# Mutating a nanobody against a DUF7683 domain protein

The target, a DUF7683 domain-containing protein from Enterobacterales: MTIAYTIDVYSKVDEALLLEIEIPENKLSDVAEIMGWSEEDKKEFSLGIGVYNINESQAIKLESLLCKKFYSSDNSLQMSGGSV

The starting binder, a 124-residue nanobody: EVQLVESGGGVVQPGGSLRLSCAASGFTLRGYILYWYRQAAGIERELIASISSKGGALYVDSVKGRFTISRDNSENTMYLQMNSLRAEDTGLYYCAALEIELADDPGDEPIDYWGQGTLVTVSS

Numbering is sequential along each chain and follows no antibody scheme. The site centres on a target strand running from L18 to E22, where the nanobody's CDR3 pairs backbone to backbone, close to target K68. CDR1 covers target L17 and L19 and reaches the terminal V84, while CDR2 faces the target's acidic D8 and E20 and its small residues S80, G81 and G82.

All structures and binding effects here are computed, not measured. Each design is built on the best so far, called the reference, and compared with it.

## Design 1: I33L and K54Y

In CDR1, I33 rests on target L17, L19 and E20. In CDR2, K54 forms salt bridges with target D8 and E20 and hydrogen bonds with T6 and S80. The prediction for I33L with K54Y is a large regression from the reference. No reliable pose emerges. Tyrosine cannot balance the two acids, a plausible cause, though the reshaped side chain at 33 may also matter.

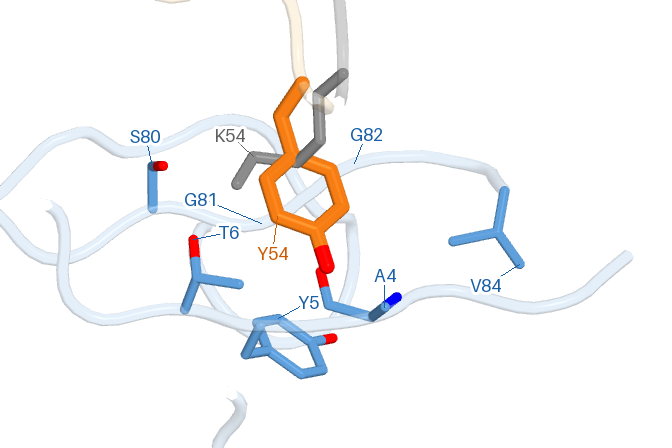
K54Y, with the old side chain gray, the new one orange, and target residues including T6, S80 and G81 blue. Only one of the repeated predictions is pictured each time, with dashes for its possible hydrogen bonds; a bond that most other predictions lack is treated as absent in the text.

## Design 2: I100T and P106L

Both sit in CDR3, where I100 leans on target E20 and P106 only grazes target K68. With these mutations, predicted binding appears diminished. T100 hydrogen-bonds to target E20 and touches E22, but its neighbours E101 and L102 lose packing on that strand, and K54 loses its bond to target S80. The new polar contact may not repay those losses.

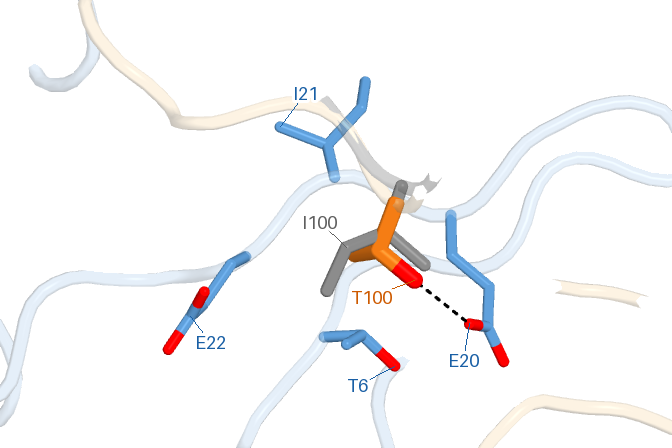
I100T beside target E20, I21 and E22.

## Design 3: Y35L and E101R

Y35 in CDR1 hydrogen-bonds to the backbone of target L17. E101 in CDR3 pairs with the backbone of target E20 and E22 and forms a salt bridge with K68. The modelled hold on the target becomes far looser, and the binder cannot be placed with confidence. Leucine lacks the hydroxyl, and arginine would bring a positive charge up to a lysine; either could be responsible.

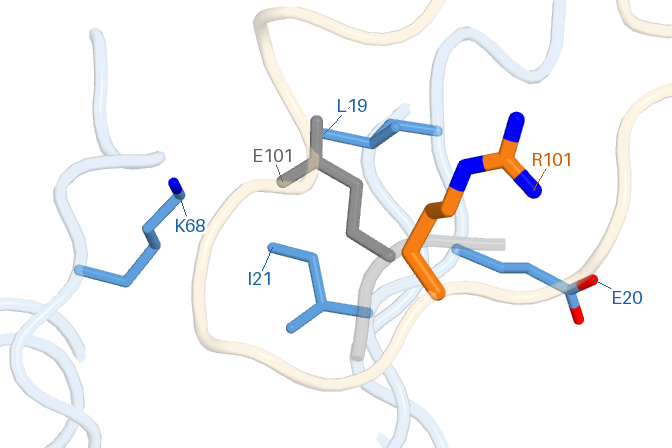
E101R with target L19, E20, I21 and K68.

## Design 4: L58R, L102W and A103Y

L58 in CDR2 lies against target Y10 and L17. In CDR3, L102 touches target E22 and bonds through its backbone to K68, while A103 meets target P24. For this variant, binding is predicted to improve, and it becomes the reference.

R58 stays on target Y10 and adds a hydrogen bond to Q78. W102 still covers target E22, while Y103 spans target P24 and L66 and makes a backbone hydrogen bond to E22. Binder residues 102 and 105 lose their backbone bonds to target K68. Broader aromatic packing and arginine's polar reach probably outweigh that, though their shares cannot be separated.

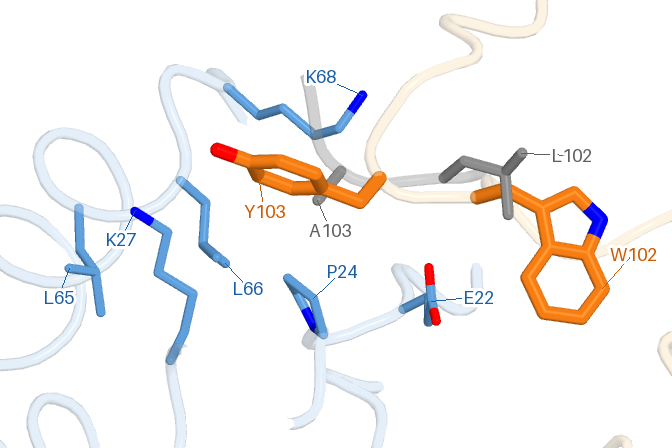
A103Y and L102W among target E22, P24, K27, L66 and K68.

## Design 5: K54N and Y103G

K54 bridges target D8 and E20, and Y103 covers target P24 and L66. Under these mutations, computed affinity goes down sharply. There is no dependable pose to inspect, but asparagine is probably too short to link the acids and carries no charge, while glycine removes the ring and may slacken CDR3.

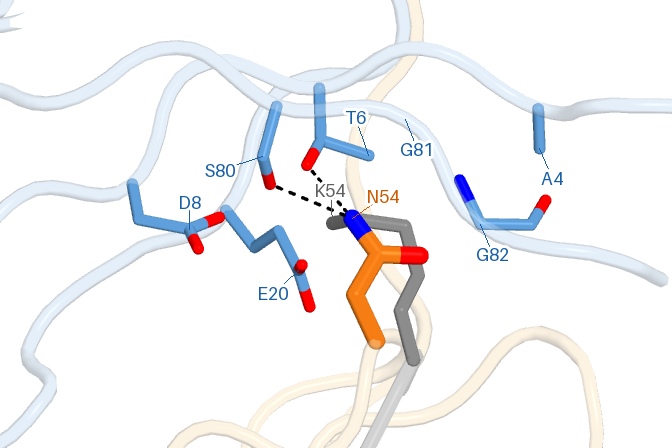
K54N near target T6, D8, E20 and S80.

## Design 6: R58L and I100V

R58 contacts target Y10 and Q78, and I100 contacts target E20. Restoring leucine at 58 and trimming 100 to valine gives a predicted step back from the reference. L58 regains target L17 but cannot bond to Q78, and V100 touches target E20 and E22. Other contacts go too, including a salt bridge from framework K64 to target E15. This suggests a useful role for R58 without isolating it.

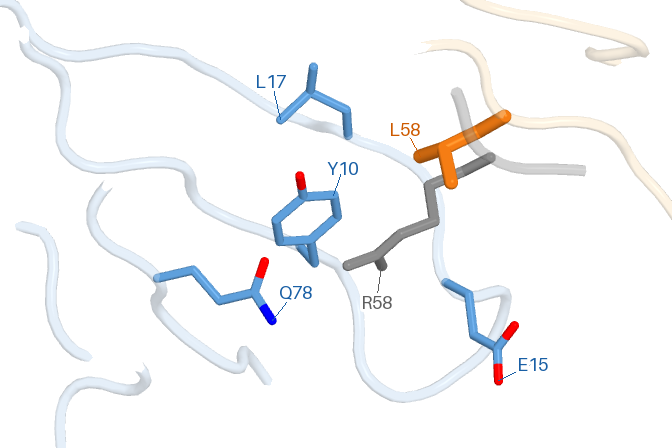
R58L with target Y10, E15, L17 and Q78.

## Design 7: R58N and W102P

R58 reaches target Y10 and Q78, while W102 lies over target E22. With asparagine and proline in their places, modelled binding appears greatly diminished. N58 only skims the target. P102 makes a backbone bond to target K68 but leaves E22, and neighbouring E101 loses target I21 and its salt bridge to K68. Proline may distort the paired segment, compounding the lost reach at 58.

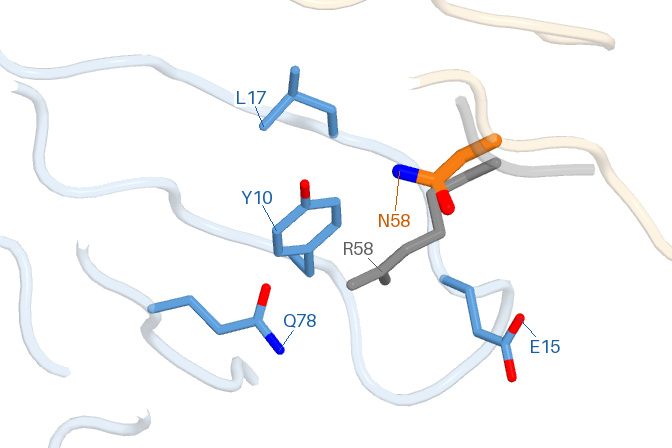
R58N with target Y10, E15, L17 and Q78.

## Design 8: G31N and G56R

Neither G31 in CDR1 nor G56 in CDR2 has a lasting target contact. With side chains added, the predicted hold is tighter, and both mutations enter the reference. R56 lies against target V51 and hydrogen-bonds to the backbone of G81, whereas N31 just brushes target V84. The backbone bonds from binder 102 and 105 to target K68 return. Arginine looks the likelier contributor, being long enough to reach unused surface.

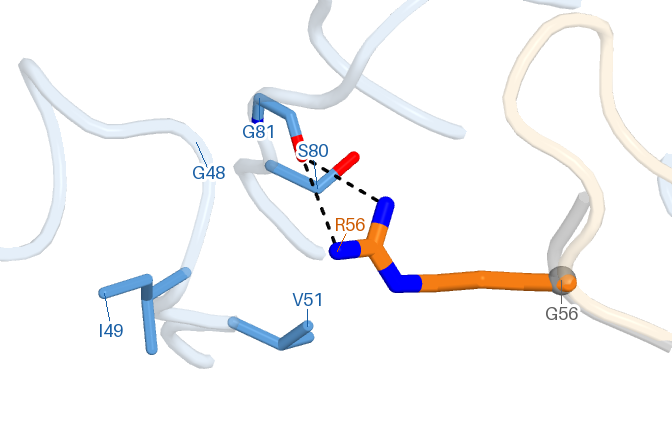
G56R near target V51, S80 and G81.

## Design 9: N31Y and Y59K

N31 grazes target V84, and Y59 in CDR2 has only glancing contact with target D14 and E15. For this variant, computed binding improves, making it the new reference. Y31 settles against target V84, while K59 makes no persistent contact. A ring covering the valine is the simplest explanation, although a lysine near an acidic loop could help at longer range.

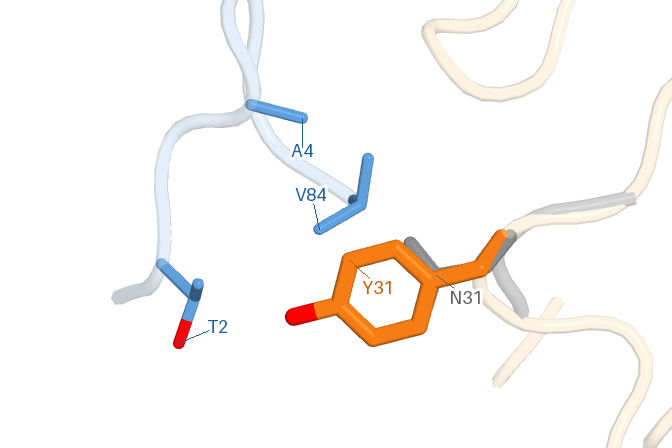
N31Y beside target T2, A4 and V84.

## Design 10: S53Y and E109R

S53 in CDR2 hydrogen-bonds to target E20 through both backbone and side chain; E109 in CDR3 has no regular partner. Under these mutations, expected affinity falls steeply. Y53 keeps the backbone bond, loses the side-chain one and reaches target A4 and V84, while R30 and Y31 both lose that valine. The ring seems to crowd them out, and a new salt bridge from R58 to target E15 does not compensate.

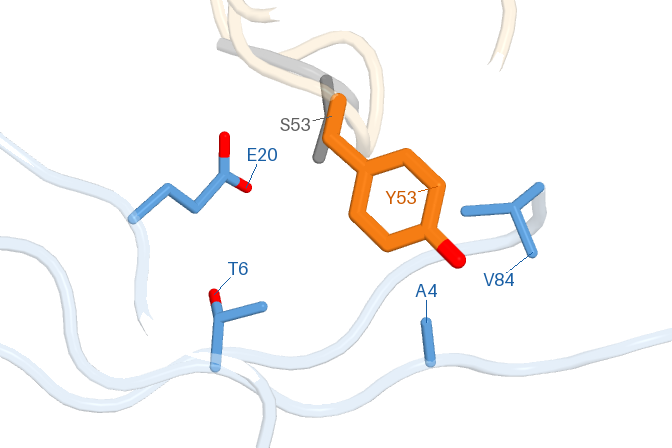
S53Y among target A4, T6, E20 and V84.

## Design 11: S52M, E101R and W102R

S52 in CDR2 lightly touches target L17 and E20, E101 pairs its charge with target K68, and W102 covers target E22. The triple mutant is a large predicted regression from the reference. M52 gains packing on target D8, L17 and E20, and R102 forms a salt bridge with target E22. R101 keeps the backbone pairing but loses target I21 and K68, and Y103 loses its bond to target E22. Charge reversal at 101, shared with design 3, is a reasonable suspect.

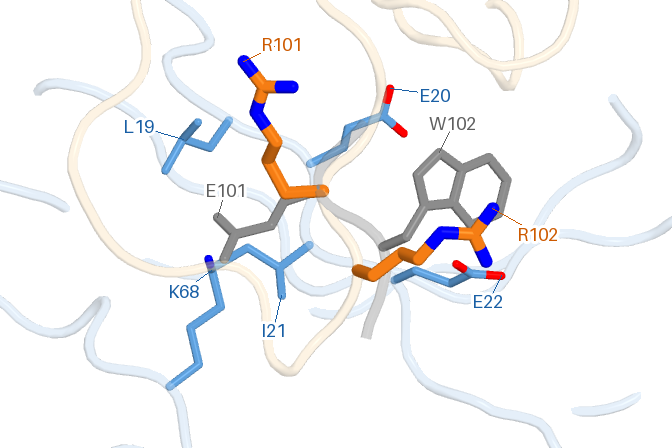
E101R and W102R with target E20, I21, E22 and K68.

## Design 12: S53D and Y103R

S53 bonds to target E20, and Y103 lies across target P24, K27 and L66. In the presence of these mutations, predicted binding appears much weaker, with no trustworthy pose. Both could set like charges together: aspartate beside target E20, and arginine beside target K27.

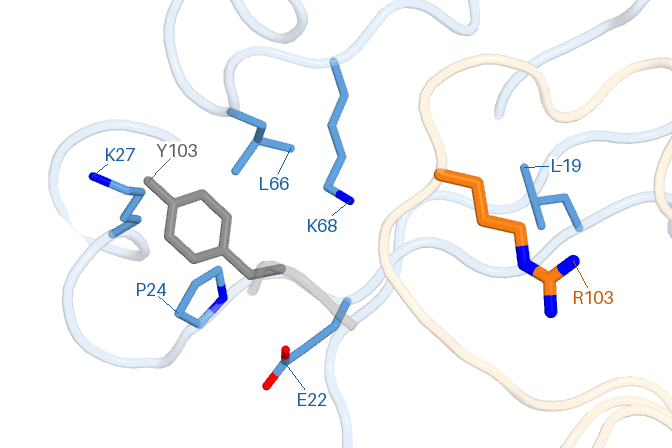
Y103R, laid onto the earlier design's pose, near target E22, P24, K27 and L66.

## Design 13: I33W and R56Y

I33 sits on target L17, L19 and E20, while R56 engages target V51 and G81. With aromatics at both positions, the computed hold is far looser and the pose is uncertain. Tryptophan may be too bulky for the middle of the interface, and tyrosine may not reproduce arginine's bond to the target backbone.

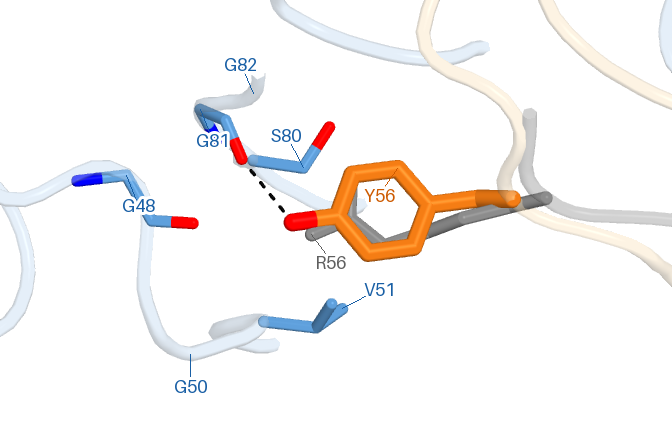
R56Y near target V51, S80 and G81.

## Design 14: S52G, K54L and R58N

All three lie in CDR2: S52 skims target L17 and E20, K54 bridges target D8 and E20, and R58 contacts target Y10 and Q78. For this variant, binding is expected to deteriorate. G52 remains marginal. L54 loses lysine's polar bonds but fits against target A4, Y5, T6, G81 and G82, and N58 trades target Q78 for the backbone of E15. Leucine may mimic lysine's hydrocarbon stem, which could explain a smaller loss than in the earlier designs mutating K54, though the accompanying mutations differ.

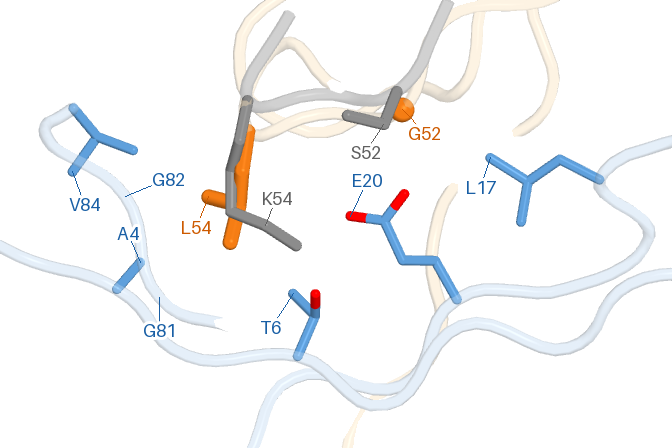
K54L and S52G with target A4, T6, L17, E20 and G81.

## Design 15: R56H and Y103K

R56 holds target V51 and G81, and Y103 covers target P24, K27 and L66. Against the reference, the prediction is a severe regression. H56 hardly reaches the target, K103 finds no stable contact, and E101 loses its backbone pairing with target E20 and E22. The ring at 103 may therefore help keep CDR3 aligned on the strand.

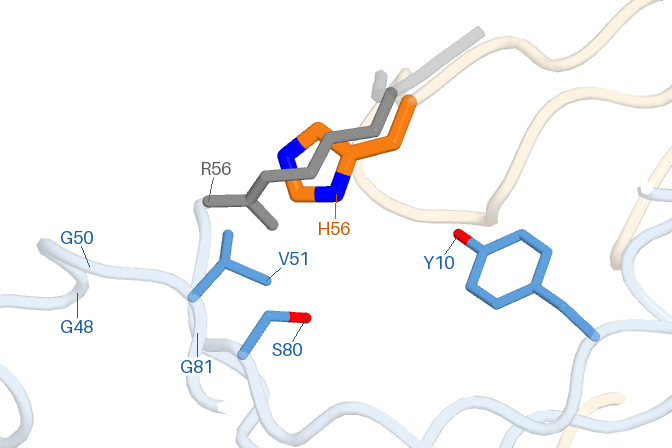
R56H near target Y10, V51, S80 and G81.

## Design 16: R56N, E101N and E109M

R56 contacts target V51 and G81, E101 engages the target strand and K68, and E109 has no steady partner. With these replaced, modelled binding appears heavily diminished. N56 disengages, N101 retains only fleeting contact, and Y103 loses target P24 and its bond to E22. M109 finds target L18 and L19, but this hydrophobic contact apparently cannot replace the strand pairing and salt bridge.

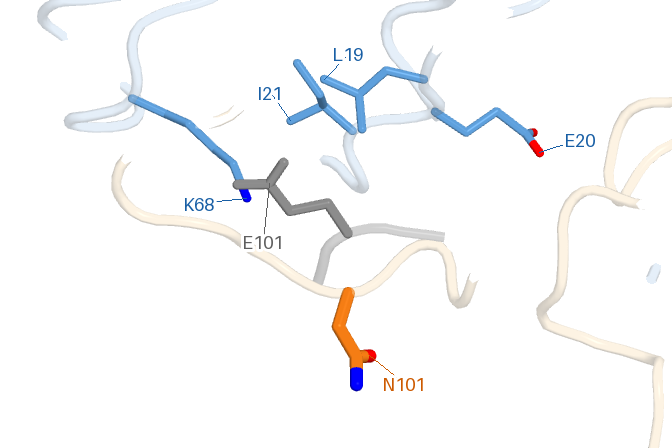
E101N with target L19, E20, I21 and K68.

## Design 17: Y31I, K54S and Y103M

Y31 rests on target V84, K54 on the patch around target D8 and E20, and Y103 on target P24, K27 and L66. The predicted effect is a much looser hold. I31 leaves the target, S54 scarcely reaches it, and M103 keeps target P24 and K27 but loses L66 and the bond to E22. Smaller side chains probably cost contact in all three loops at once.

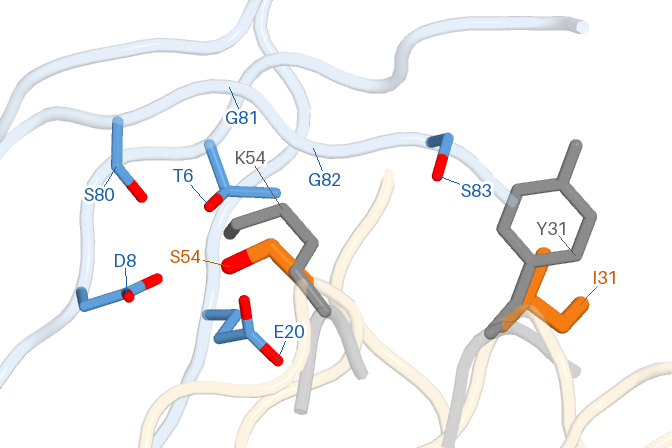
K54S and Y31I with target T6, D8, E20 and S80.

## Design 18: Y35M and E109Y

Y35 bonds to the backbone of target L17, while E109 makes no lasting contact. For this variant, computed binding deteriorates markedly. Neither new side chain engages the target consistently, and R30 loses its bond to target V84. The missing hydroxyl at 35 is the clearest candidate, although the contacts cannot rule out an indirect effect from 109.

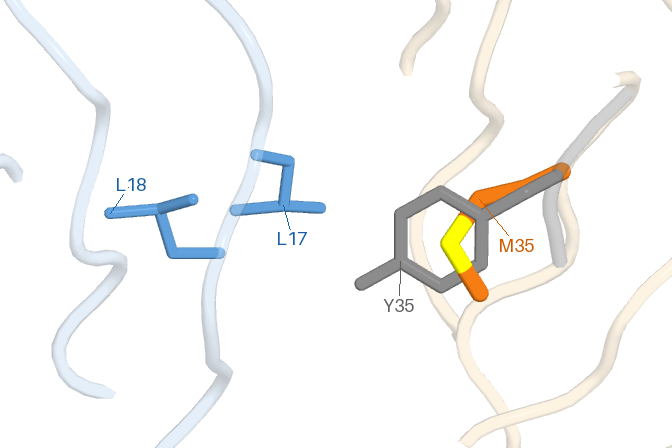
Y35M beside target L17 and L18.

## Design 19: R30I and I100T

R30 in CDR1 lies against target V84 and bonds to its backbone, and I100 leans on target E20. Under these mutations, predicted affinity drops a long way, leaving no convincing pose. An isoleucine side chain cannot make arginine's hydrogen bond, and threonine at 100, also present in design 2, may add to the cost.

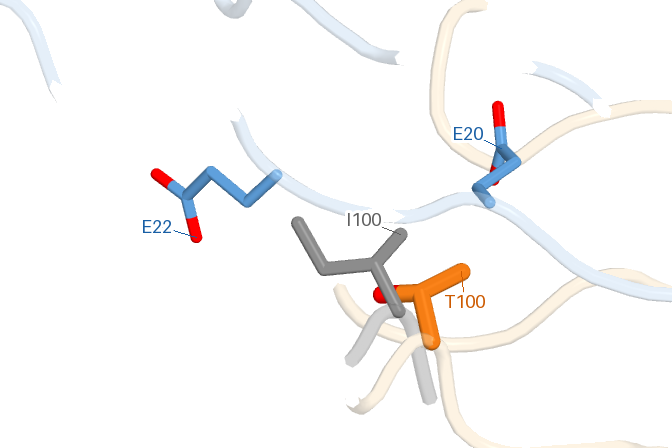
I100T beside target E20 and E22.

## The final design

Design 9 is the best overall, with a confidently modelled interface and far better predicted binding than the start. It carries G31Y, G56R, L58R, Y59K, L102W and A103Y.

Its sequence: EVQLVESGGGVVQPGGSLRLSCAASGFTLRYYILYWYRQAAGIERELIASISSKGRARKVDSVKGRFTISRDNSENTMYLQMNSLRAEDTGLYYCAALEIEWYDDPGDEPIDYWGQGTLVTVSS

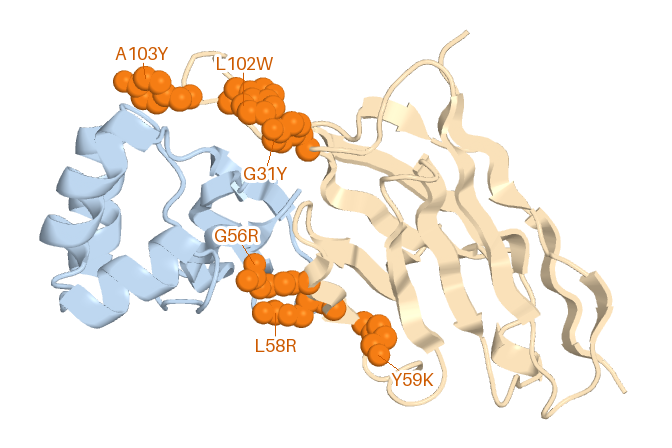
The final complex, with the target pale blue, the binder pale orange and side chains that differ from the start as orange spheres.

## What this target wants from a binder

Every design changes several residues, so preferences at single positions are inferences. The predictions favor a CDR3 paired with the target backbone at E20 and E22, with isoleucine at binder position 100, glutamate at 101 facing target K68, and aromatics at 102 and 103 covering target E22, P24, K27 and L66.

In CDR2 they favor a small hydrogen-bond donor at 53, lysine at 54 to meet target D8 and E20, and long arginines at 56 and 58 to reach target G81 and Q78. In CDR1 they favor isoleucine at 33 on the target's leucines, tyrosine at 35 for the backbone of target L17, and R30 and Y31 around target V84.

They disfavor setting like charges together at 53, 101 or 103, bulky rings at 33 or 53, proline at 102, and shorter side chains at 54, 56 or 58. The predicted gains come with larger side chains at the rim of the interface, while new contacts do not pay when the central ones are lost.